The target was the tautomerase family protein from Achromobacter insolitus.

Target sequence: MPHIVVHLSGQSDDAINRRVVQAVAGLTQSVLGKQLPVIAITLQHIPHDRWFIGGRPLSELGQNAFHLDISVTDETNTKAEKARYIKGRS

Starting nanobody binder, numbered sequentially along the chain: QVQLQESGGGLVQAGGSLRLSCTTSGLVSSIDDVSWFRQAPGEEREFVGAIVLVNGNLDYADSVKGRFTISRDNAKNTFYLQMNSLKTEDTAVYYCAALRLRSAGASGFNIYWGQGTQVTVSS

This is the structural model for those sequences.
């Protein structure tokens, strides 16, 4: 059962959240072969002044950020499949 | 980076049909979904529907489900919103938008918006 934590910069926005979750779920189905009902996704929103790239906060850089943290507990996916999924988001 | 242009808006009678187009250009290989939003005067922008590009999955707001259909022309980087059984409540400026998800260091996630096209449904 895949469990995915999505980190998004900024404040929660229902329309953006819906779109991000659907895109991540679609990627999980296509790359990891998991069925939609067993894909668990949680969202974490981090203010722009608390997310740093190169020592500078996103609020100074004027940009957003996105990160996926994924756990697959049933061991049905190969190392190659997991690596391809992670690389597709880098 | 990604540019979107809507077309096909206009005036239509209630019960009629209209098809909107959204042409995407620029760095289109990195788009994760294409969506439609609408905004009536004095209202917040409202989600209408979307297509997830990796698998073609479709998502629609309840208010338009069964009446609106999203489709894609891969050869032309163009997305369509077919609007049937239009109601006066569907009157709004319609926007297409593209979602791009990338890890930090490369502009993160972004939503790119078109300029909008007016749809007016008369009774």
């Amino acid at each position: 059962m895949p469990h995915i934590v999505v980190h998004l910069s900024g404040q929660s926005d229902d329309a953006i959240n819906r779109r991000v979750v659907q895109a991540v779920a679609g990627l999980t189905q296509s790359v990891l072969g998991k069925q939609l009902p067993v894909i668990a996704i949680t969202l974490q929103h981090i203010p722009h002044d608390r997310w740093f790239i190169g020592g500078r906060p996103l609020s100074e850089l004027g940009q957003n950020a996105f990160h996926l943290d994924i756990s697959v507990t049933d061991e049905t996916n190969t190392k190659a499949e997991k690596a391809r999924y992670i690389k597709g988001r880098s | 980076q990604v540019q979107l242009q809507e077309s096909g808006g206009g005036l239509v009678q209630a019960g009629g049909s209209l098809r909107l187009s959204c042409t995407t250009s620029g760095l289109v290989s990195s788009i994760d979904d294409v969506s439609w939003f609408r905004q009536a005067p004095g209202e917040e922008r409202e989600f209408v529907g979307a297509i997830v590009l990796v698998n073609g999955n479709l998502d629609y707001a309840d208010s338009v489900k069964g009446r609106f259909t999203i489709s894609r022309d891969n050869a032309k980087n163009t997305f369509y919103l077919q609007m049937n059984s239009l109601k006066t409540e569907d009157t709004a400026v319609y926007y297409c938008a593209a979602l791009r998800l990338r890890s930090a260091g490369a502009s993160g996630f972004n939503i790119y918006w078109g300029q909008g096209t007016q749809v007016t449904v008369s009774s």

All structures and outcomes described here were predicted computationally, not measured.

## Round 1: S103N+S107D

The S103N+S107D variant was predicted to bind more tightly than the starting design and became the template. In CDR3, N103 kept serine's backbone hydrogen bond to target R89, while its longer side chain reached H67 and the L68 backbone. D107 formed a main-chain bond with target N64. Either mutation could have helped anchor the loop.

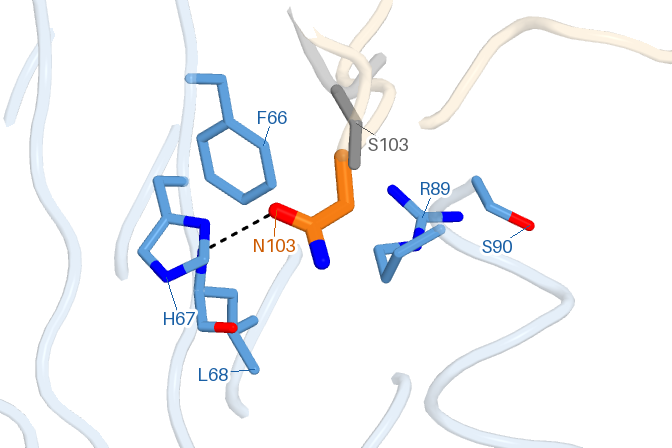
S103N near target H67, L68 and R89, with the old side chain gray, the new one orange and target residues blue. Only one of the repeated predictions is pictured each time, with dashes for its possible hydrogen bonds; the discussion ignores those that don't recur across predictions.

## Round 2: D32N+A106L+I111L

When D32N+A106L+I111L was modeled, complex stability was essentially unaffected, and the template was retained. Neutralizing D32 in CDR1 removed its salt bridge to target R89. In CDR3, L106 reached target I53 and Q63, which alanine had only grazed, and L111 still met I16. Gains and losses may have canceled.

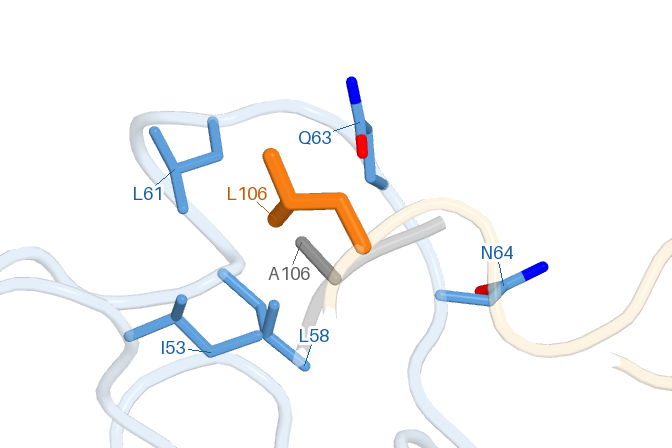
A106L beside target I53, Q63 and N64.

## Round 3: L101W+D107F

The complex bearing L101W+D107F was likely far looser than the template's, and both mutations were discarded. No reliable binding geometry emerged. L101 in CDR3 had rested against target V20 and F66, a hydrophobic site that tryptophan may have overfilled, although D107F could also have disturbed the backbone pairing with target N64.

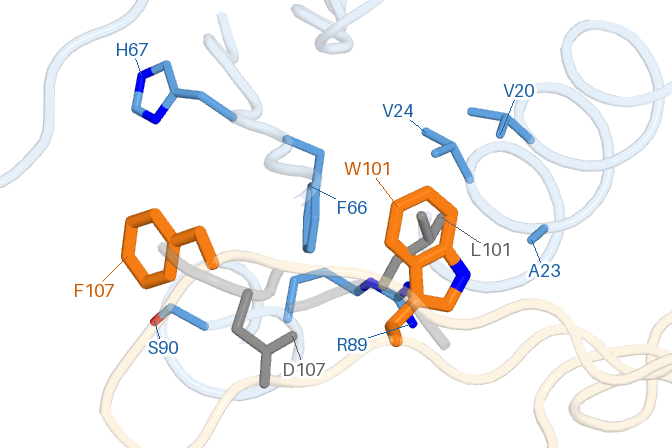
L101W+D107F with target V20, F66 and R89.

## Round 4: V52I+L99P+L101M

Given V52I+L99P+L101M, the variant was expected to fall far short of the template in binding and was dropped. Its placement was uncertain. V52 in CDR2 had touched target Q22 and A23, and L99 in CDR3 had covered R19 and V20. Proline restricts the backbone and might have distorted CDR3, but its effect was not isolated.

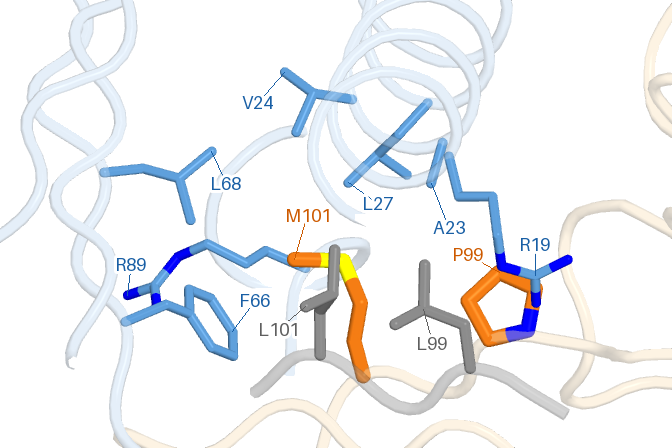
L101M and L99P near target R19, A23 and F66.

## Round 5: S35T+N55Y+D59V

With S35T+N55Y+D59V installed, the nanobody was predicted to be a much inferior binder, so the template stood. The complex could not be modeled with confidence. S35 in CDR1 and N55 in CDR2 had made only marginal contact, whereas D59 in CDR2 had formed salt bridges with target R18 and R19. Losing that negative charge was a plausible cause.

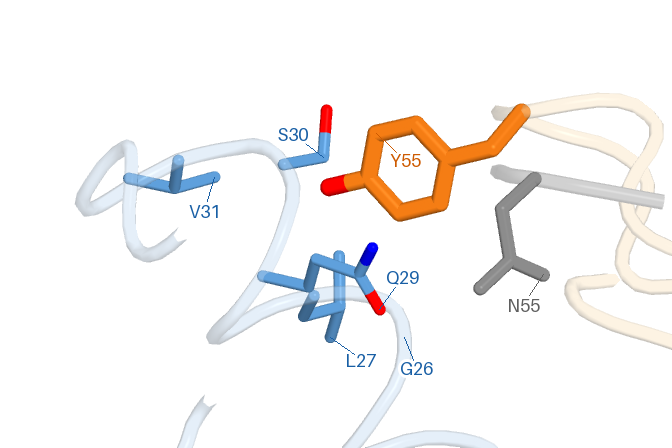
N55Y beside target G26, Q29 and S30.

## Round 6: L99E+L101D+G108L

The L99E+L101D+G108L variant was predicted to bind far less tightly than the template and was rejected. It had no well-defined pose. Carboxylates replaced both leucines around target V20, where burying charge would probably be costly despite nearby R19. G108L also added bulk where the CDR3 backbone had bonded to target N64.

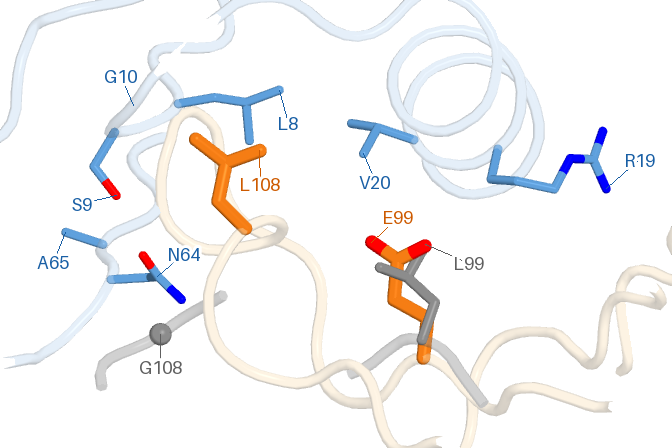
G108L and L99E, laid onto the earlier design's pose, near target R19, V20 and N64.

## Round 7: N103L+I111S

When N103L+I111S was modeled, the complex was about as stable as the template's, and neither mutation was kept. L103 exchanged hydrogen bonds to target H67 and L68 for nonpolar contact with F66, I86 and S90, preserving the backbone bond to R89. S111 left target I16 and hydrogen-bonded to R19. The opposite shifts in polarity may have balanced.

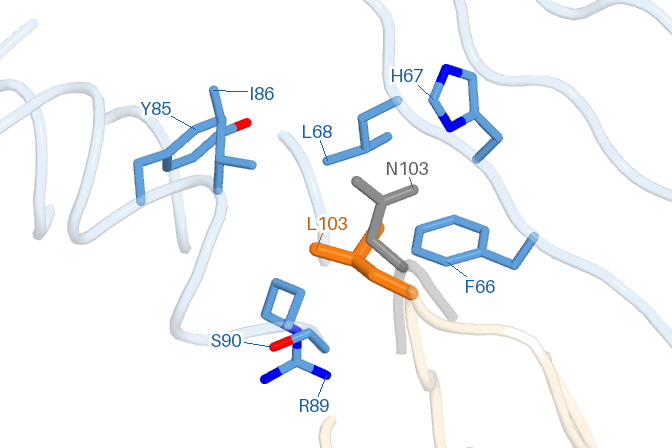
N103L among target F66, I86, R89 and S90.

## Round 8: V54N+N103D

The complex bearing V54N+N103D was likely no different in strength, leaving the template unchanged. N54 in CDR2 lay against target G26, as valine had. D103, similar in shape to asparagine, retained the hydrogen bonds to target H67, L68 and R89, which suggested that the amide was not essential.

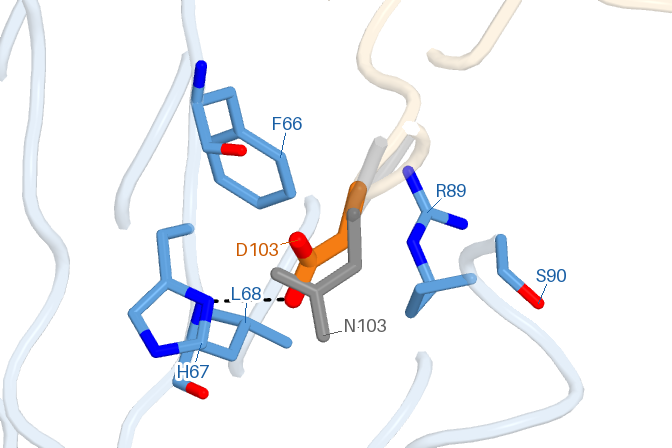
N103D beside target H67, L68 and R89.

## Round 9: L101Q+N103Q+F109V

Given L101Q+N103Q+F109V, binding was expected to fall well below the template's, and the variant was set aside. No dependable pose was obtained. F109 in CDR3 had lain against target L8, I16, N64 and A65, a surface valine was probably too small to cover. Glutamine also made position 101 polar and lengthened position 103, so the cause remained unresolved.

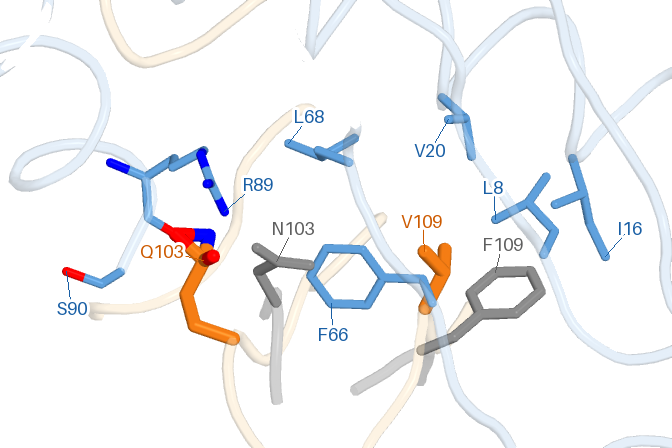
F109V and N103Q with target L8, I16, F66 and R89.

## Round 10: V54L+D59E+L99Y

With V54L+D59E+L99Y installed, the nanobody was predicted to be a far weaker binder and was not carried forward. Its orientation on the target was unclear. All three side chains grew along one target helix: L54 by G26, E59 by R18 and R19, and Y99 by R19 and V20. Because the charge was conserved, crowding was a reasonable explanation.

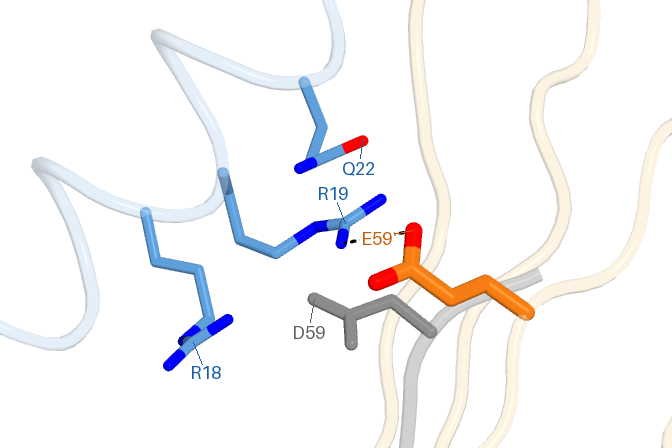
D59E near target R18, R19 and Q22.

## Round 11: A104G+A106L+F109W

The A104G+A106L+F109W variant was predicted to bind more tightly and became the new template. W109 retained phenylalanine's contacts with target L8, I16 and N64, reached F66, and added hydrogen bonding to S9, which a phenyl ring cannot donate. G104 paired with the backbone of target F66, and L106 lay against I53 and Q63. The G104 bond and L106 contacts had also appeared in round 2 without net benefit, which pointed toward W109 without isolating it.

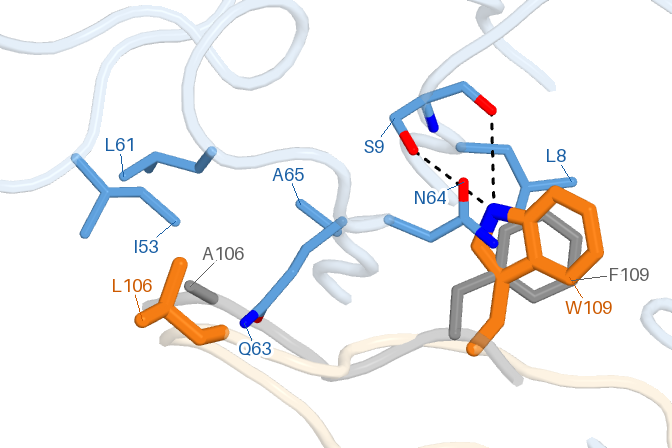
F109W and A106L with target L8, S9, I53 and Q63.

## Round 12: R102K+L106F

When R102K+L106F was modeled, stability was largely unaffected, and the template was kept. Like arginine, K102 in CDR3 only brushed target F66. F106 maintained contact with target I53 but not Q63, and binder D107 lost its main-chain bond to N64. The aromatic ring offered no evident advantage.

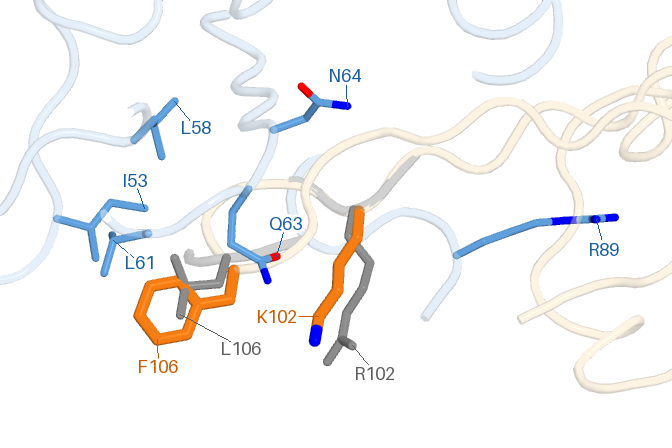
L106F and R102K near target I53, Q63 and R89.

## Round 13: D33E+L106M

The complex bearing D33E+L106M was likely about as tight as the template's, and the mutations were not adopted. E33 in CDR1 preserved the salt bridge to target R19. M106 lost contact with target I53, and binder D59 lost its salt bridge to R18, suggesting that both interactions were dispensable.

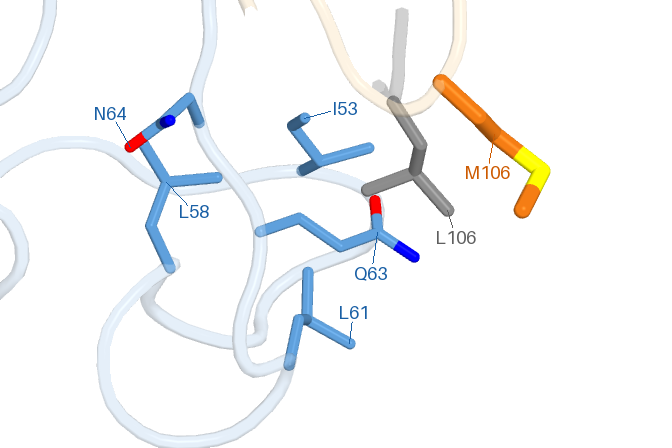
L106M near target I53 and Q63.

## Round 14: L99N+G105W

Given L99N+G105W, the variant was expected to bind far more weakly than the template and was discarded. N99 scarcely reached target R19 and V20, which leucine had covered, while W105 in CDR3 gained contact with target I53. Lost hydrophobic contact at 99, lost glycine flexibility at 105, or both could have been responsible.

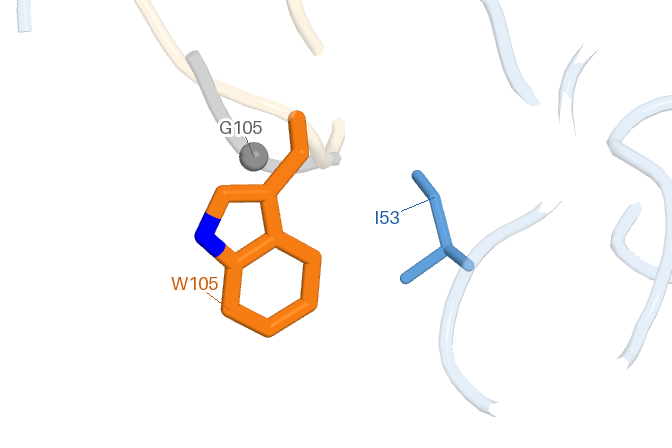
G105W beside target I53.

## Round 15: L101I+G108R

With L101I+G108R installed, the nanobody was predicted to be a markedly inferior binder, and the template remained. I101 kept target F66 but lost V20. R108 leaned on target Q63 and gave up glycine's backbone bond to N64. Neighboring contacts shifted too, with binder D107 now bonding to target F66 and N103 releasing L68, consistent with a displaced CDR3.

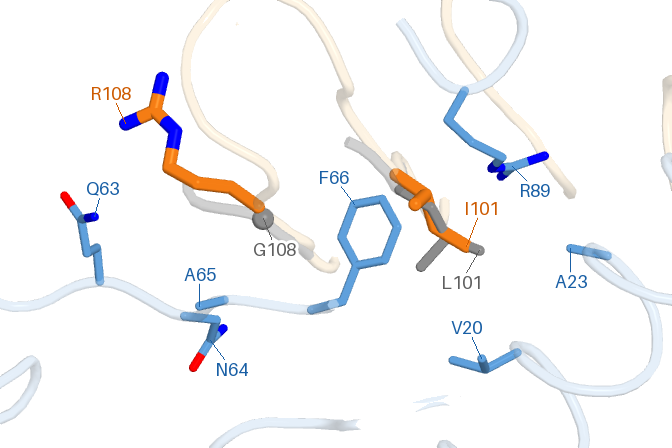
L101I and G108R with target V20, Q63, N64 and F66.

## Round 16: V52T+N103S

The V52T+N103S variant was predicted to bind about as well as the template and was not retained. The more polar T52 loosened contact with target Q22 and A23. S103 traded asparagine's bonds to the target L68 and I86 backbones for a main-chain bond to R89. This tolerance suggested that N103 was not essential in this template.

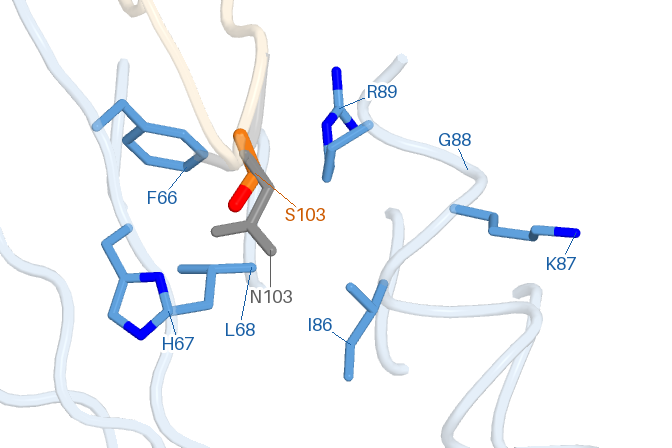
N103S near target F66, L68, I86 and R89.

## Round 17: L99I+I111L

When L99I+I111L was modeled, the complex was stabilized, and both mutations were carried forward. I99 still covered target R19 and V20, and L111 still met I16, while binder F47 and D59 lost contact with R18 and N57 with Q29. These contacts did not explain the gain, although altered branching may have improved the fit.

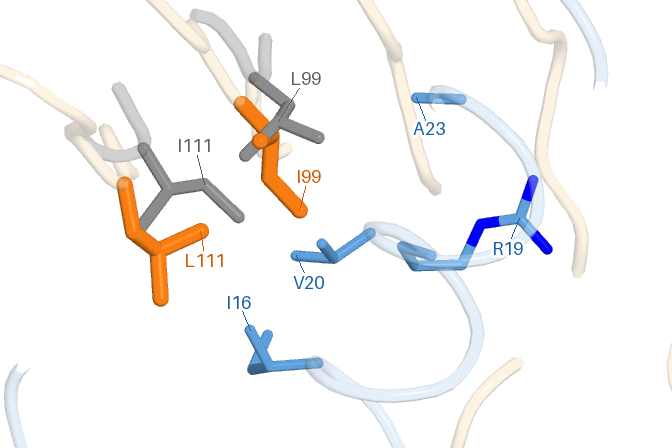
L99I+I111L beside target I16, R19 and V20.

## Final design and target preferences

The round 17 variant was the best overall and was predicted to bind far better than the starting design, with a confidently modeled interface. It carried L99I+S103N+A104G+A106L+S107D+F109W+I111L, all in CDR3.

Final sequence: QVQLQESGGGLVQAGGSLRLSCTTSGLVSSIDDVSWFRQAPGEEREFVGAIVLVNGNLDYADSVKGRFTISRDNAKNTFYLQMNSLKTEDTAVYYCAAIRLRNGGLDGWNLYWGQGTQVTVSS

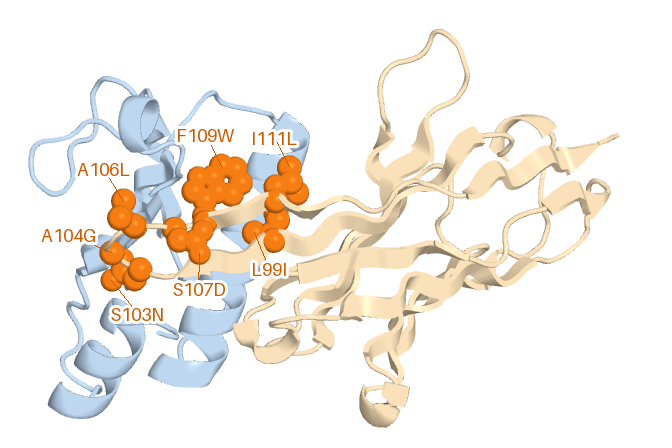
The final complex, with the target pale blue, the binder pale orange and side chains differing from the start as orange spheres.

The predictions favored a hydrophobic CDR3 surface between the target's helix and strands: isoleucine or leucine at binder position 99 against target R19 and V20, leucine at 101 against V20 and F66, and tryptophan at 109 against L8, I16 and F66, with hydrogen bonding to S9. They also favored backbone pairing of binder G104, D107 and G108 with target Q63, N64 and F66. On the helix, acidic binder residues at 33 (aspartate or glutamate) and 59 (aspartate) complemented target R19.

Binder positions 103, 106 and 111 were more permissive, although the best design used asparagine to bond with target H67, L68 and I86, and leucines to meet I53 and I16.

The predictions argued against polar, charged, aromatic or proline residues at binder position 99, any tested replacement of L101 or D59, a small residue at 109, and bulky substitutes for G105 or G108. Each was tested only alongside other mutations, so these cautions remained inferences.